Nanobody variants against an excisionase family DNA binding protein

The target was an excisionase family DNA binding protein from Actinomycetes.

Target sequence: MTASTDYATDDRSPQHQPHDGSSRQVSTTEEVAATPLLLLTVEQAAKRLGIGRTTCYALVSSGEIESVPVGRLRRIPAECISEYVNRLRAAARTTNQAA

Starting nanobody: QVQLVESGGGLVQAGGSLRLSCAASGLTVSKAAMAWFRRAPGKEREFVAAIGPIIGVPYYADSVKGRFTISRDHAKNTVSLQMNSLRPEDTAVYYCAAREEPASYFLKYEEYYDYWGQGTRVTVSA

Computed backbone of the complex, before any changes:
Amino acid sequence: MTASTDYATDDRSPQHQPHDGSSRQVSTTEEVAATPLLLLTVEQAAKRLGIGRTTCYALVSSGEIESVPVGRLRRIPAECISEYVNRLRAAARTTNQAA
Amino acid sequence: QVQLVESGGGLVQAGGSLRLSCAASGLTVSKAAMAWFRRAPGKEREFVAAIGPIIGVPYYADSVKGRFTISRDHAKNTVSLQMNSLRPEDTAVYYCAAREEPASYFLKYEEYYDYWGQGTRVTVSA
Repeated sequence: MTASTDYATDDRSPQHQPHDGSSRQVSTTEEVAATPLLLLTVEQAAKRLGIGRTTCYALVSSGEIESVPVGRLRRIPAECISEYVNRLRAAARTTNQAA
Repeated sequence: QVQLVESGGGLVQAGGSLRLSCAASGLTVSKAAMAWFRRAPGKEREFVAAIGPIIGVPYYADSVKGRFTISRDHAKNTVSLQMNSLRPEDTAVYYCAAREEPASYFLKYEEYYDYWGQGTRVTVSA
């Protein structure tokens, strides 16, 4: 597809137009945001977790965050992000038992 | 050559506690993924708890969350499993498992681990 496409713009909809030389696409962004992606890249997972990309990559590569192969690539199922956050929350509660 | 030796198993009444230990040689516990699995009589081996080498946030099977705590001691090169509020269904042989190299699997799967101990028996009486 010739994607001289689509910018993630300023969202005064009805402007409807997003774009630019990056990772965004077509104007269906609003519908995609309402329907979460099921499989994430390491970069997307890192953004969702609010951690550095290098750290997220290490966690995925070590098996601390679950991932699946898709061809020669690895992807992180969205529910595995939530599960990891739940583990972080549980660990924070138990950290205080050392006192 | 990697060896894992479990200890601390025994007989305990329901509601009691035990602490299992796994002494490792030939690998550095703080740089490895470490896990506990168990096999109850007549059942297949199942995941209990794991701790990975990067951040090391523990991962637990749902059946043991809140009752068991996995930890490691770098100075002694051991991983431990503190088991509280024990129930008869926790009766099993408990195995220590380890892996040093990254893999595409998740910590809860048996296939992730390359090294296994002989197991230590835990019996929880009603």

All structures and binding effects here came from computation, not from experiment.

1. V57E (numbered sequentially along the chain) put a charge in the binder's CDR2, where valine had rested against the target's helix residues Y84, R87 and L88. Computed binding went down sharply, and the starting design remained the reference. The variant had no reliable bound structure. Glutamate probably paid too much to shed its water beside tyrosine and leucine, even with an arginine nearby.

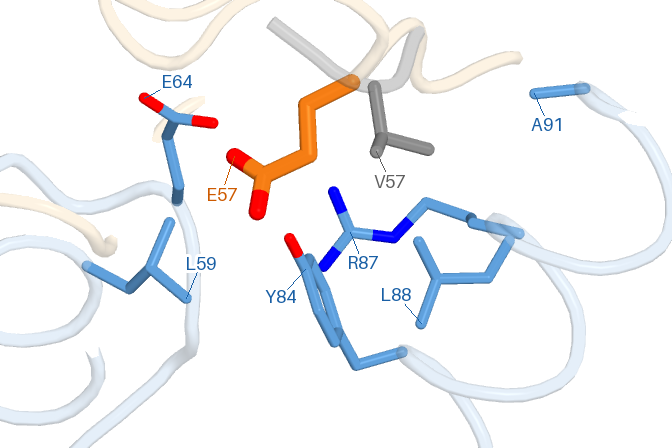
V57E laid onto the reference pose near target Y84, R87 and L88, with the old side chain gray, the new one orange and target residues blue. Throughout, dashed lines are the polar contacts of just the one model drawn; the text counts only contacts that most of the models share.

2. Y112H shortened a CDR3 side chain that had hydrogen-bonded to the backbone of target S62. The mutation was computed to be favorable, and this variant became the reference. H112 made no persistent contact with the target, so the contacts did not explain the gain, though they suggested that the tyrosine's bond was dispensable.

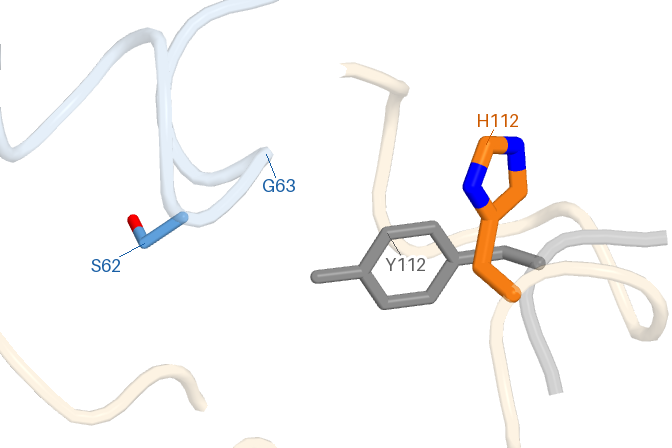
Y112H beside target S62 and G63.

3. P58L replaced a CDR2 proline that had only grazed target R87 and A91. It was predicted to weaken binding greatly and was dropped. The complex could not be modelled with confidence. Proline restricts the backbone, so its role may have been to position the binder's neighboring V57 and Y59.

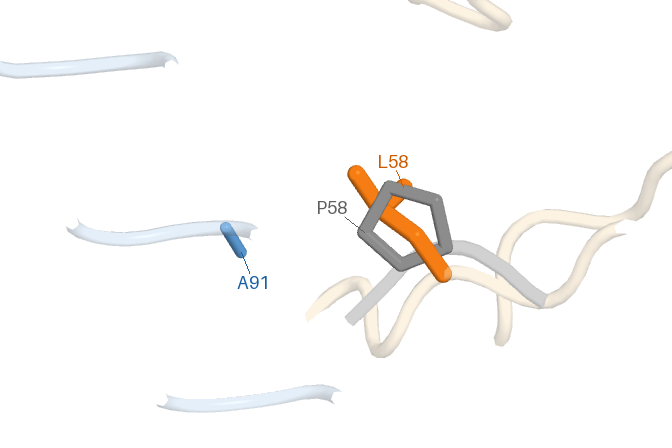
P58L laid onto the reference pose near target A91.

4. P53K, I55F and S104R were made together. Binder P53 had lain against target S62, I55 against target L59 with a backbone hydrogen bond to E64, and the S104 backbone had bonded to target R74. Computed binding went down, and the reference stood. K53 made a backbone bond to target E64 and F55 touched target T55 and L59, but R104 only brushed R74, and binder G56 lost its bond to E64. Repulsion between the arginines or crowding by the new ring may have contributed.

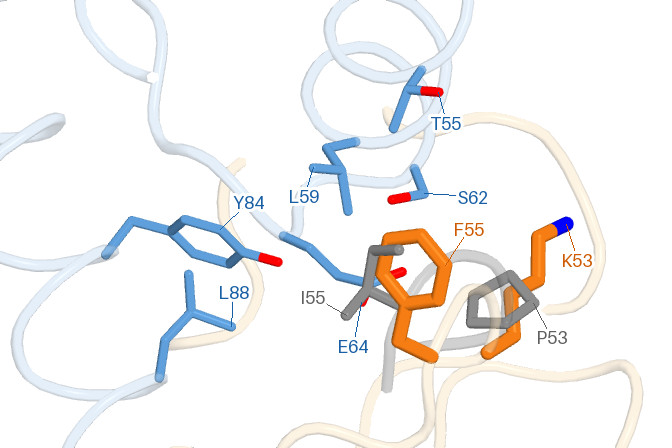
I55F and P53K among target T55, L59, S62 and E64.

5. A103T and F106G changed CDR3, where A103 had shared a backbone hydrogen bond with target S61 and F106 had covered target I65, E66 and R87. The pair was predicted to strengthen binding and was carried forward. Both new residues made only faint contact, but binder S104 and Y105 gained backbone bonds to target S61 and S67, respectively. The loop apparently resettled in a way that offset the lost ring, although neither mutation could be credited alone.

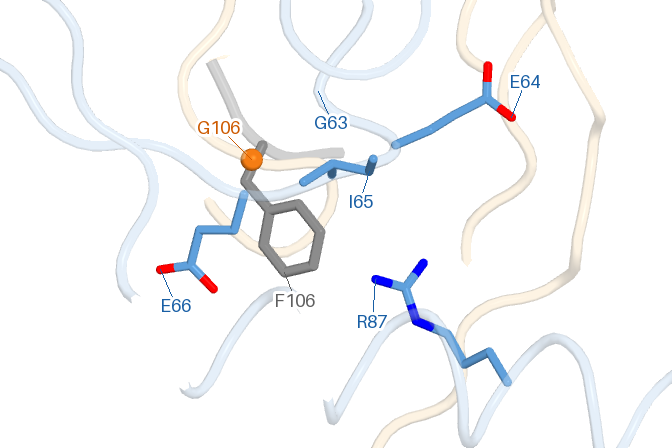
F106G near target G63, I65, E66 and R87.

6. This variant combined P53M, G56N and Y109F. Binder P53 had touched target S62, the G56 backbone had bonded to target E64, and Y109 had leaned on and hydrogen-bonded to target E66. The set was computed to be strongly unfavorable and was discarded. M53 kept the S62 contact and added a backbone bond to E64, while N56 lost steady contact and F109, lacking the hydroxyl, touched E66 without bonding. The two lost bonds to target glutamates were plausible causes.

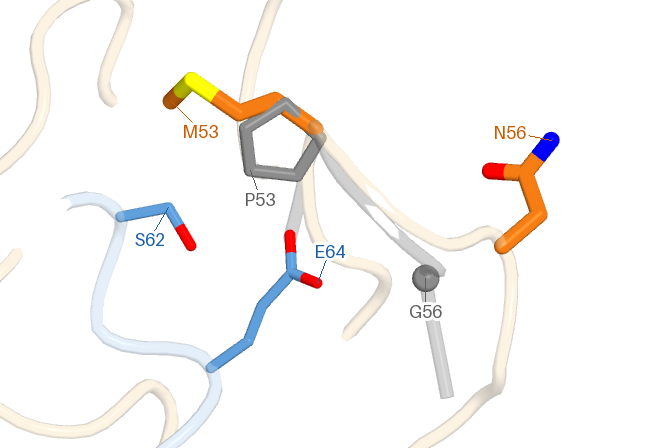
P53M and G56N beside target S62 and E64.

7. G52L, Y59H and K108R came next. Binder Y59 had rested on target R87, while G52 and K108 had skimmed target E64 and E66, respectively. Computed binding went far down, leaving the reference in place. No dependable pose emerged. Leucine may not have fitted the space left by glycine, but the three effects could not be separated.

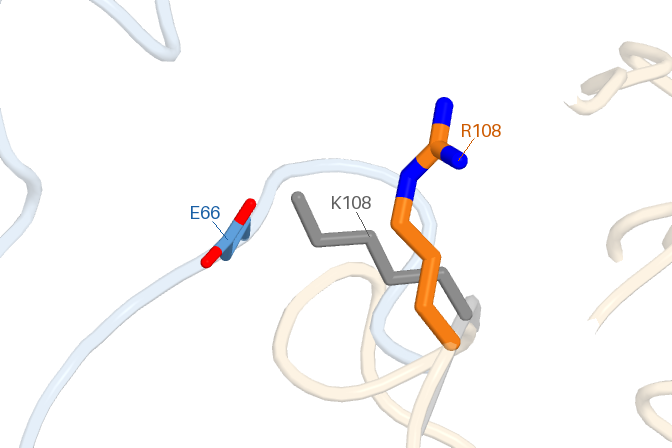
K108R laid onto the reference pose near target E66.

8. I54T, I55V and Y105F spanned both loops. Both isoleucines had touched target L59 and bonded through their backbones to E64, with I54 also against A58 and E64. Binder Y105 had lain along target S67, V68, P69 and R74. The variant was predicted to weaken binding and was not kept. T54 added hydrogen bonds to target A58 and E64, and V55 retained the old contacts, but F105 lost the backbone bond to S67 and nearly all packing. The added polar contacts seemingly did not repay the reduced nonpolar coverage.

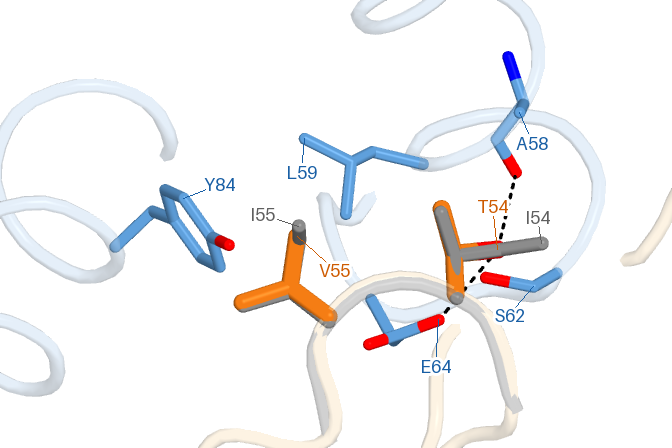
I54T and I55V against target A58, L59 and E64.

9. G52R gave a long, charged side chain to a CDR2 position that had lightly touched target E64. It was computed to be highly unfavorable, and glycine stayed. The binder could not be placed reliably, despite the opposite charges. As with G52L, lack of room for a large side chain was the likely explanation.

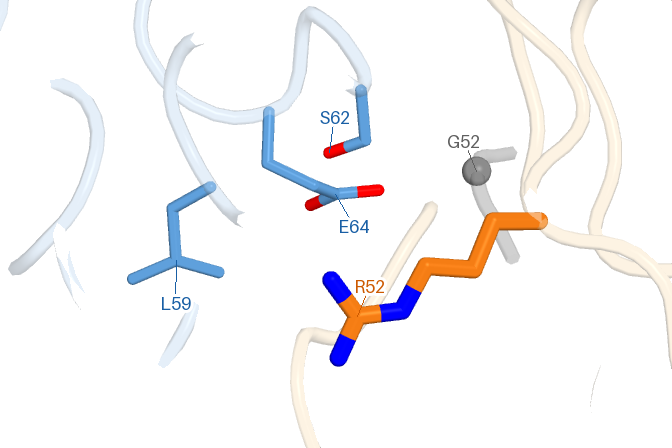
G52R near target L59, S62 and E64.

10. K108T removed a CDR3 charge that had been in marginal contact with target E66. Computed binding went down, so lysine was retained. T108 had no steady partner, binder S104 lost its bond to target R74, and Y105 lost packing against target S67 and V68, although binder Y59 gained bonds to E64 and R87. Lysine may have helped hold CDR3 in place through attraction to this acidic stretch.

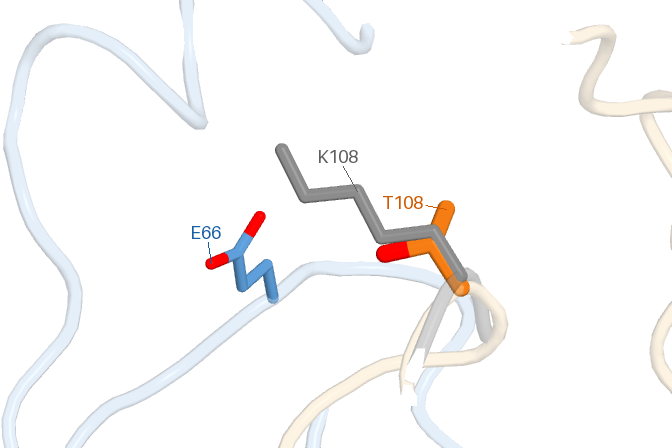
K108T beside target E66.

11. I55V, Y59E and G106H altered binder residues that had, in turn, packed against target L59, rested on R87, and grazed G63 and E66. The combination was computed to be unfavorable and was set aside. V55 kept its contacts, E59 formed a salt bridge with target R87, and H106 bonded to the target's G63 backbone and touched E66. However, binder S104 and Y105 lost their backbone bonds to the target as T103 gained one. That shift, or the smaller side chains at 55 and 59, may have outweighed the salt bridge.

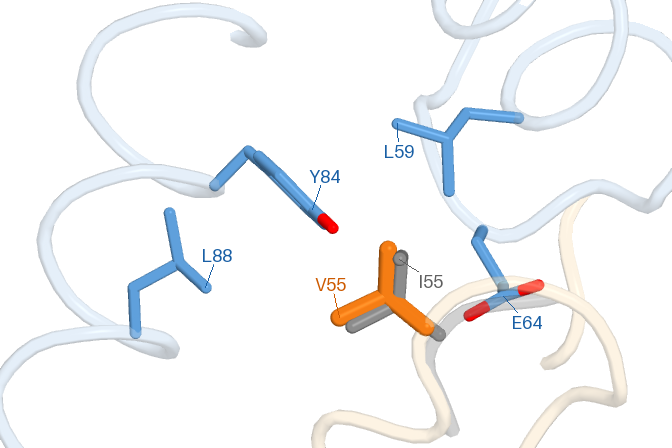
I55V near target L59, E64, Y84 and L88.

12. P58E and Y105R replaced a proline at the edge of target R87 and a tyrosine spread over target S67, V68, P69 and R74. Together they were predicted to weaken binding severely, and the reference was unchanged. There was no trustworthy pose to inspect. The resemblance to P58L pointed to the missing proline, without isolating it.

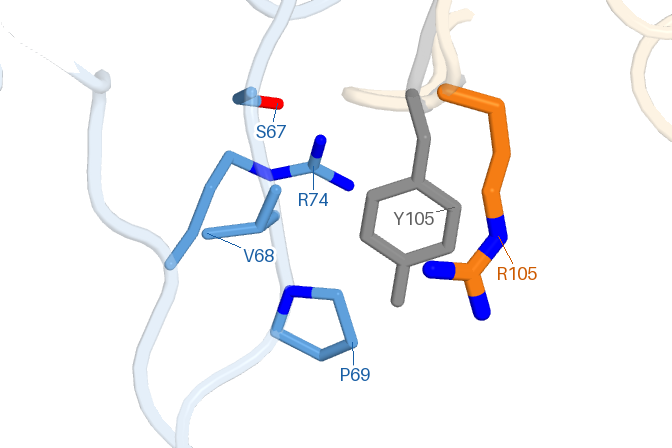
Y105R laid onto the reference pose near target S67, V68, P69 and R74.

13. P53M, Y105R and G106F were combined. Binder P53 had touched target S62, Y105 had held the target's S67 to P69 stretch and R74, and G106 had skimmed target G63 and E66. Computed binding went up, making this the reference. M53 stayed on S62, R105 only brushed G63, and the restored F106 covered target I65 and E66. Binder I54 and P102 gained packing on target S62, as did Y59 on target E83, while Y109 lost its bond to E66. The broader packing probably outweighed the losses. P53M and Y105R were thus tolerable here, casting more suspicion on their companions in variants 6 and 12.

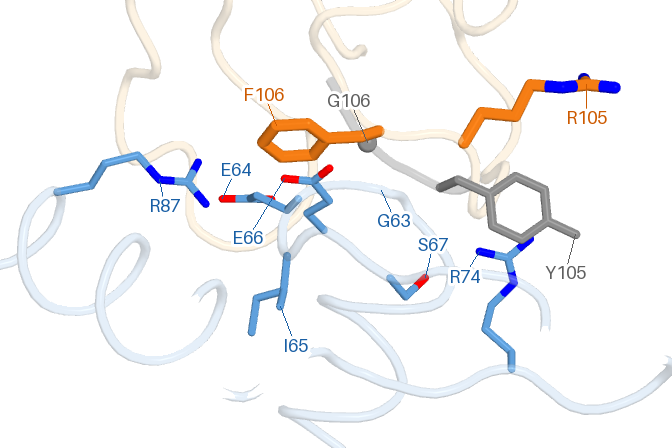
Y105R and G106F near target G63, I65, E66 and S67.

14. I55A and R105Y changed a CDR2 residue packed against target L59 and a CDR3 residue just reaching target G63. This pair was computed to be very unfavorable and was dropped. A55 kept its backbone bond to target E64 but lost L59, and binder G56 lost its own bond to E64. Y105 merely grazed G63, recovering none of its earlier contacts. Alanine was probably too small to brace CDR2 against the target's leucine.

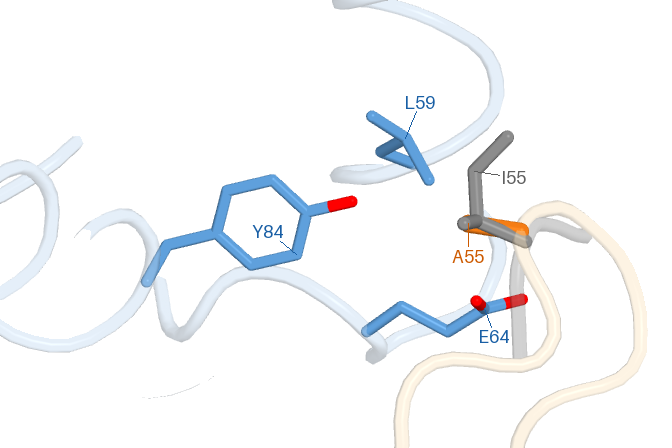
I55A near target L59, E64 and Y84.

15. G56P, V57Y and F106D followed. Binder G56 and V57 had both made backbone bonds to target E64, with V57 nestled against Y84, R87 and L88, while binder F106 had covered target I65 and E66. Computed binding went down steeply, and none was kept. No convincing complex was obtained. Each mutation was suspect: proline has no backbone NH to donate, tyrosine could overfill the valine's site, and aspartate could repel target E66.

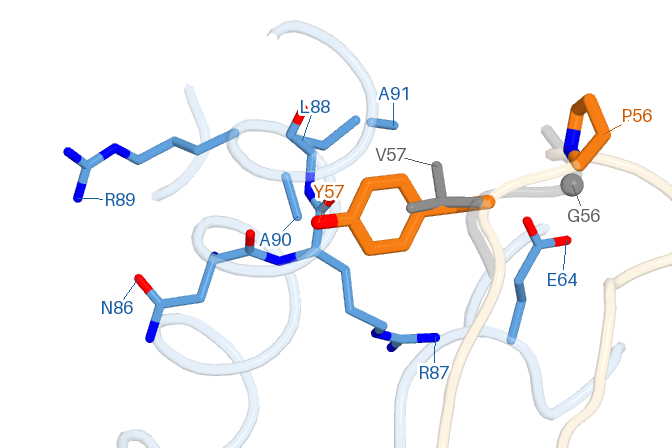
V57Y and G56P laid onto the reference pose near target E64, R87 and L88.

16. L107K and H112A both lay in CDR3. L107 had packed against target G63 and E64 and shared a backbone bond with G63, while H112 had lightly touched target S62 and G63. The variant was predicted to weaken binding greatly and was rejected. Its placement was too uncertain to assign contacts. Losing the more closely engaged leucine seemed the likelier cause, though H112A could have contributed.

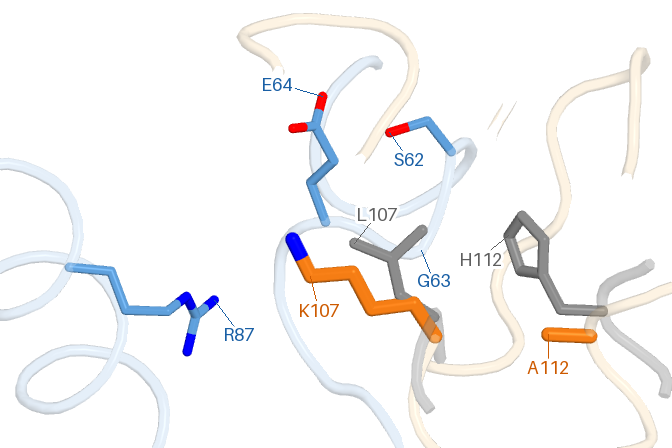
L107K and H112A near target S62, G63 and E64.

17. R99F was paired with S104N. Binder R99 had lacked a stable target contact, whereas S104 had touched and hydrogen-bonded to both target S61 and R74. The mutations were computed to be strongly unfavorable, and the reference held. F99 grazed target S62, N104 kept only the backbone bond to S61, and binder T103 and F106 lost their respective contacts with target G63 and I65. Asparagine may have fitted poorly where serine sat, or R99 may have supported the loop's shape.

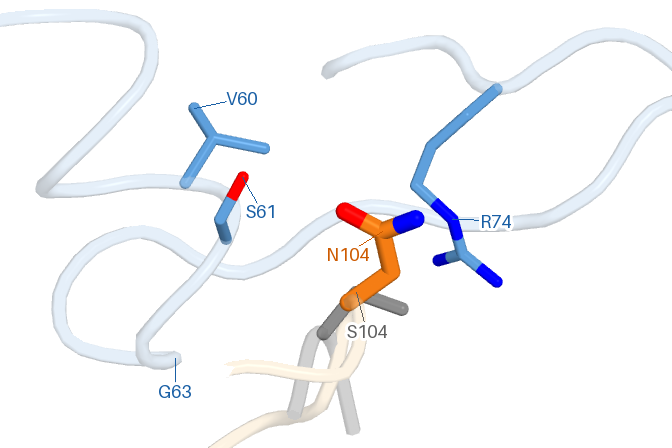
S104N near target S61, G63 and R74.

18. I55H, P102L and H112Y replaced binder residues that had, in order, packed against target L59, rested on S62, and brushed S62 and G63. Computed binding went down by a wide margin, and the variant was discarded. H55 kept the old contacts, L102 touched target S61 and S62, and Y112 bonded to the S62 backbone again. Binder S104, however, lost S61 and its bond to target R74. Bulkier neighbors may have displaced it, and polar histidine may have suited target L59 less well.

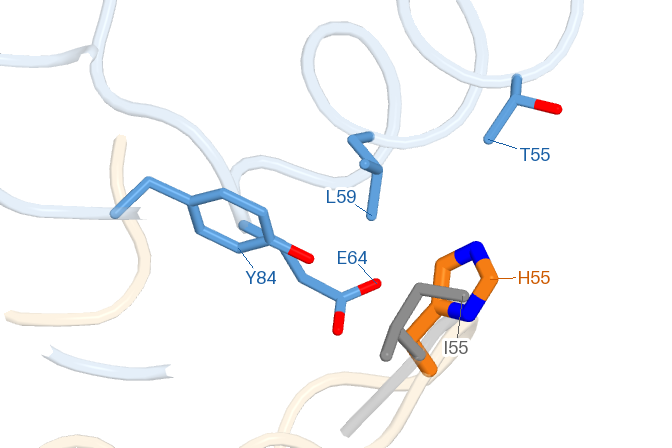
I55H near target T55, L59, E64 and Y84.

Variant 13 was the best overall, with predicted binding far stronger than that of the start. It carried P53M, A103T, Y105R and Y112H, with position 106 returned to phenylalanine.

Final nanobody: QVQLVESGGGLVQAGGSLRLSCAASGLTVSKAAMAWFRRAPGKEREFVAAIGMIIGVPYYADSVKGRFTISRDHAKNTVSLQMNSLRPEDTAVYYCAAREEPTSRFLKYEEHYDYWGQGTRVTVSA

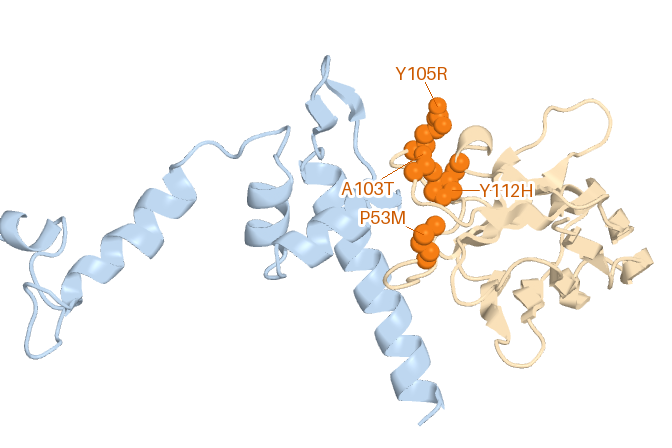
The whole final complex, with the target pale blue, the binder pale orange and side chains that differ from the start as orange spheres.

The predictions favored a binder that gripped the target's S61 to E66 segment with backbone hydrogen bonds flanked by nonpolar packing. In CDR2, the backbone of residues 54 to 57 held target E64, isoleucines at 54 and 55 covered target L59, and V57 and Y59 met the helix around target R87. In CDR3, small T103 and S104 lay along target S61, with S104 also reaching R74, while hydrophobic F106 and L107 covered target G63 to E66. Single mutations supported keeping binder G52, V57, P58 and K108, and choosing histidine over tyrosine at 112. The other preferences rested on combined mutations and were less certain. The predictions argued against bulk at 52, negative charge at 57, replacing the proline at 58 and probably shrinking 55, and added hydrogen bonds or a salt bridge did not ensure better computed binding.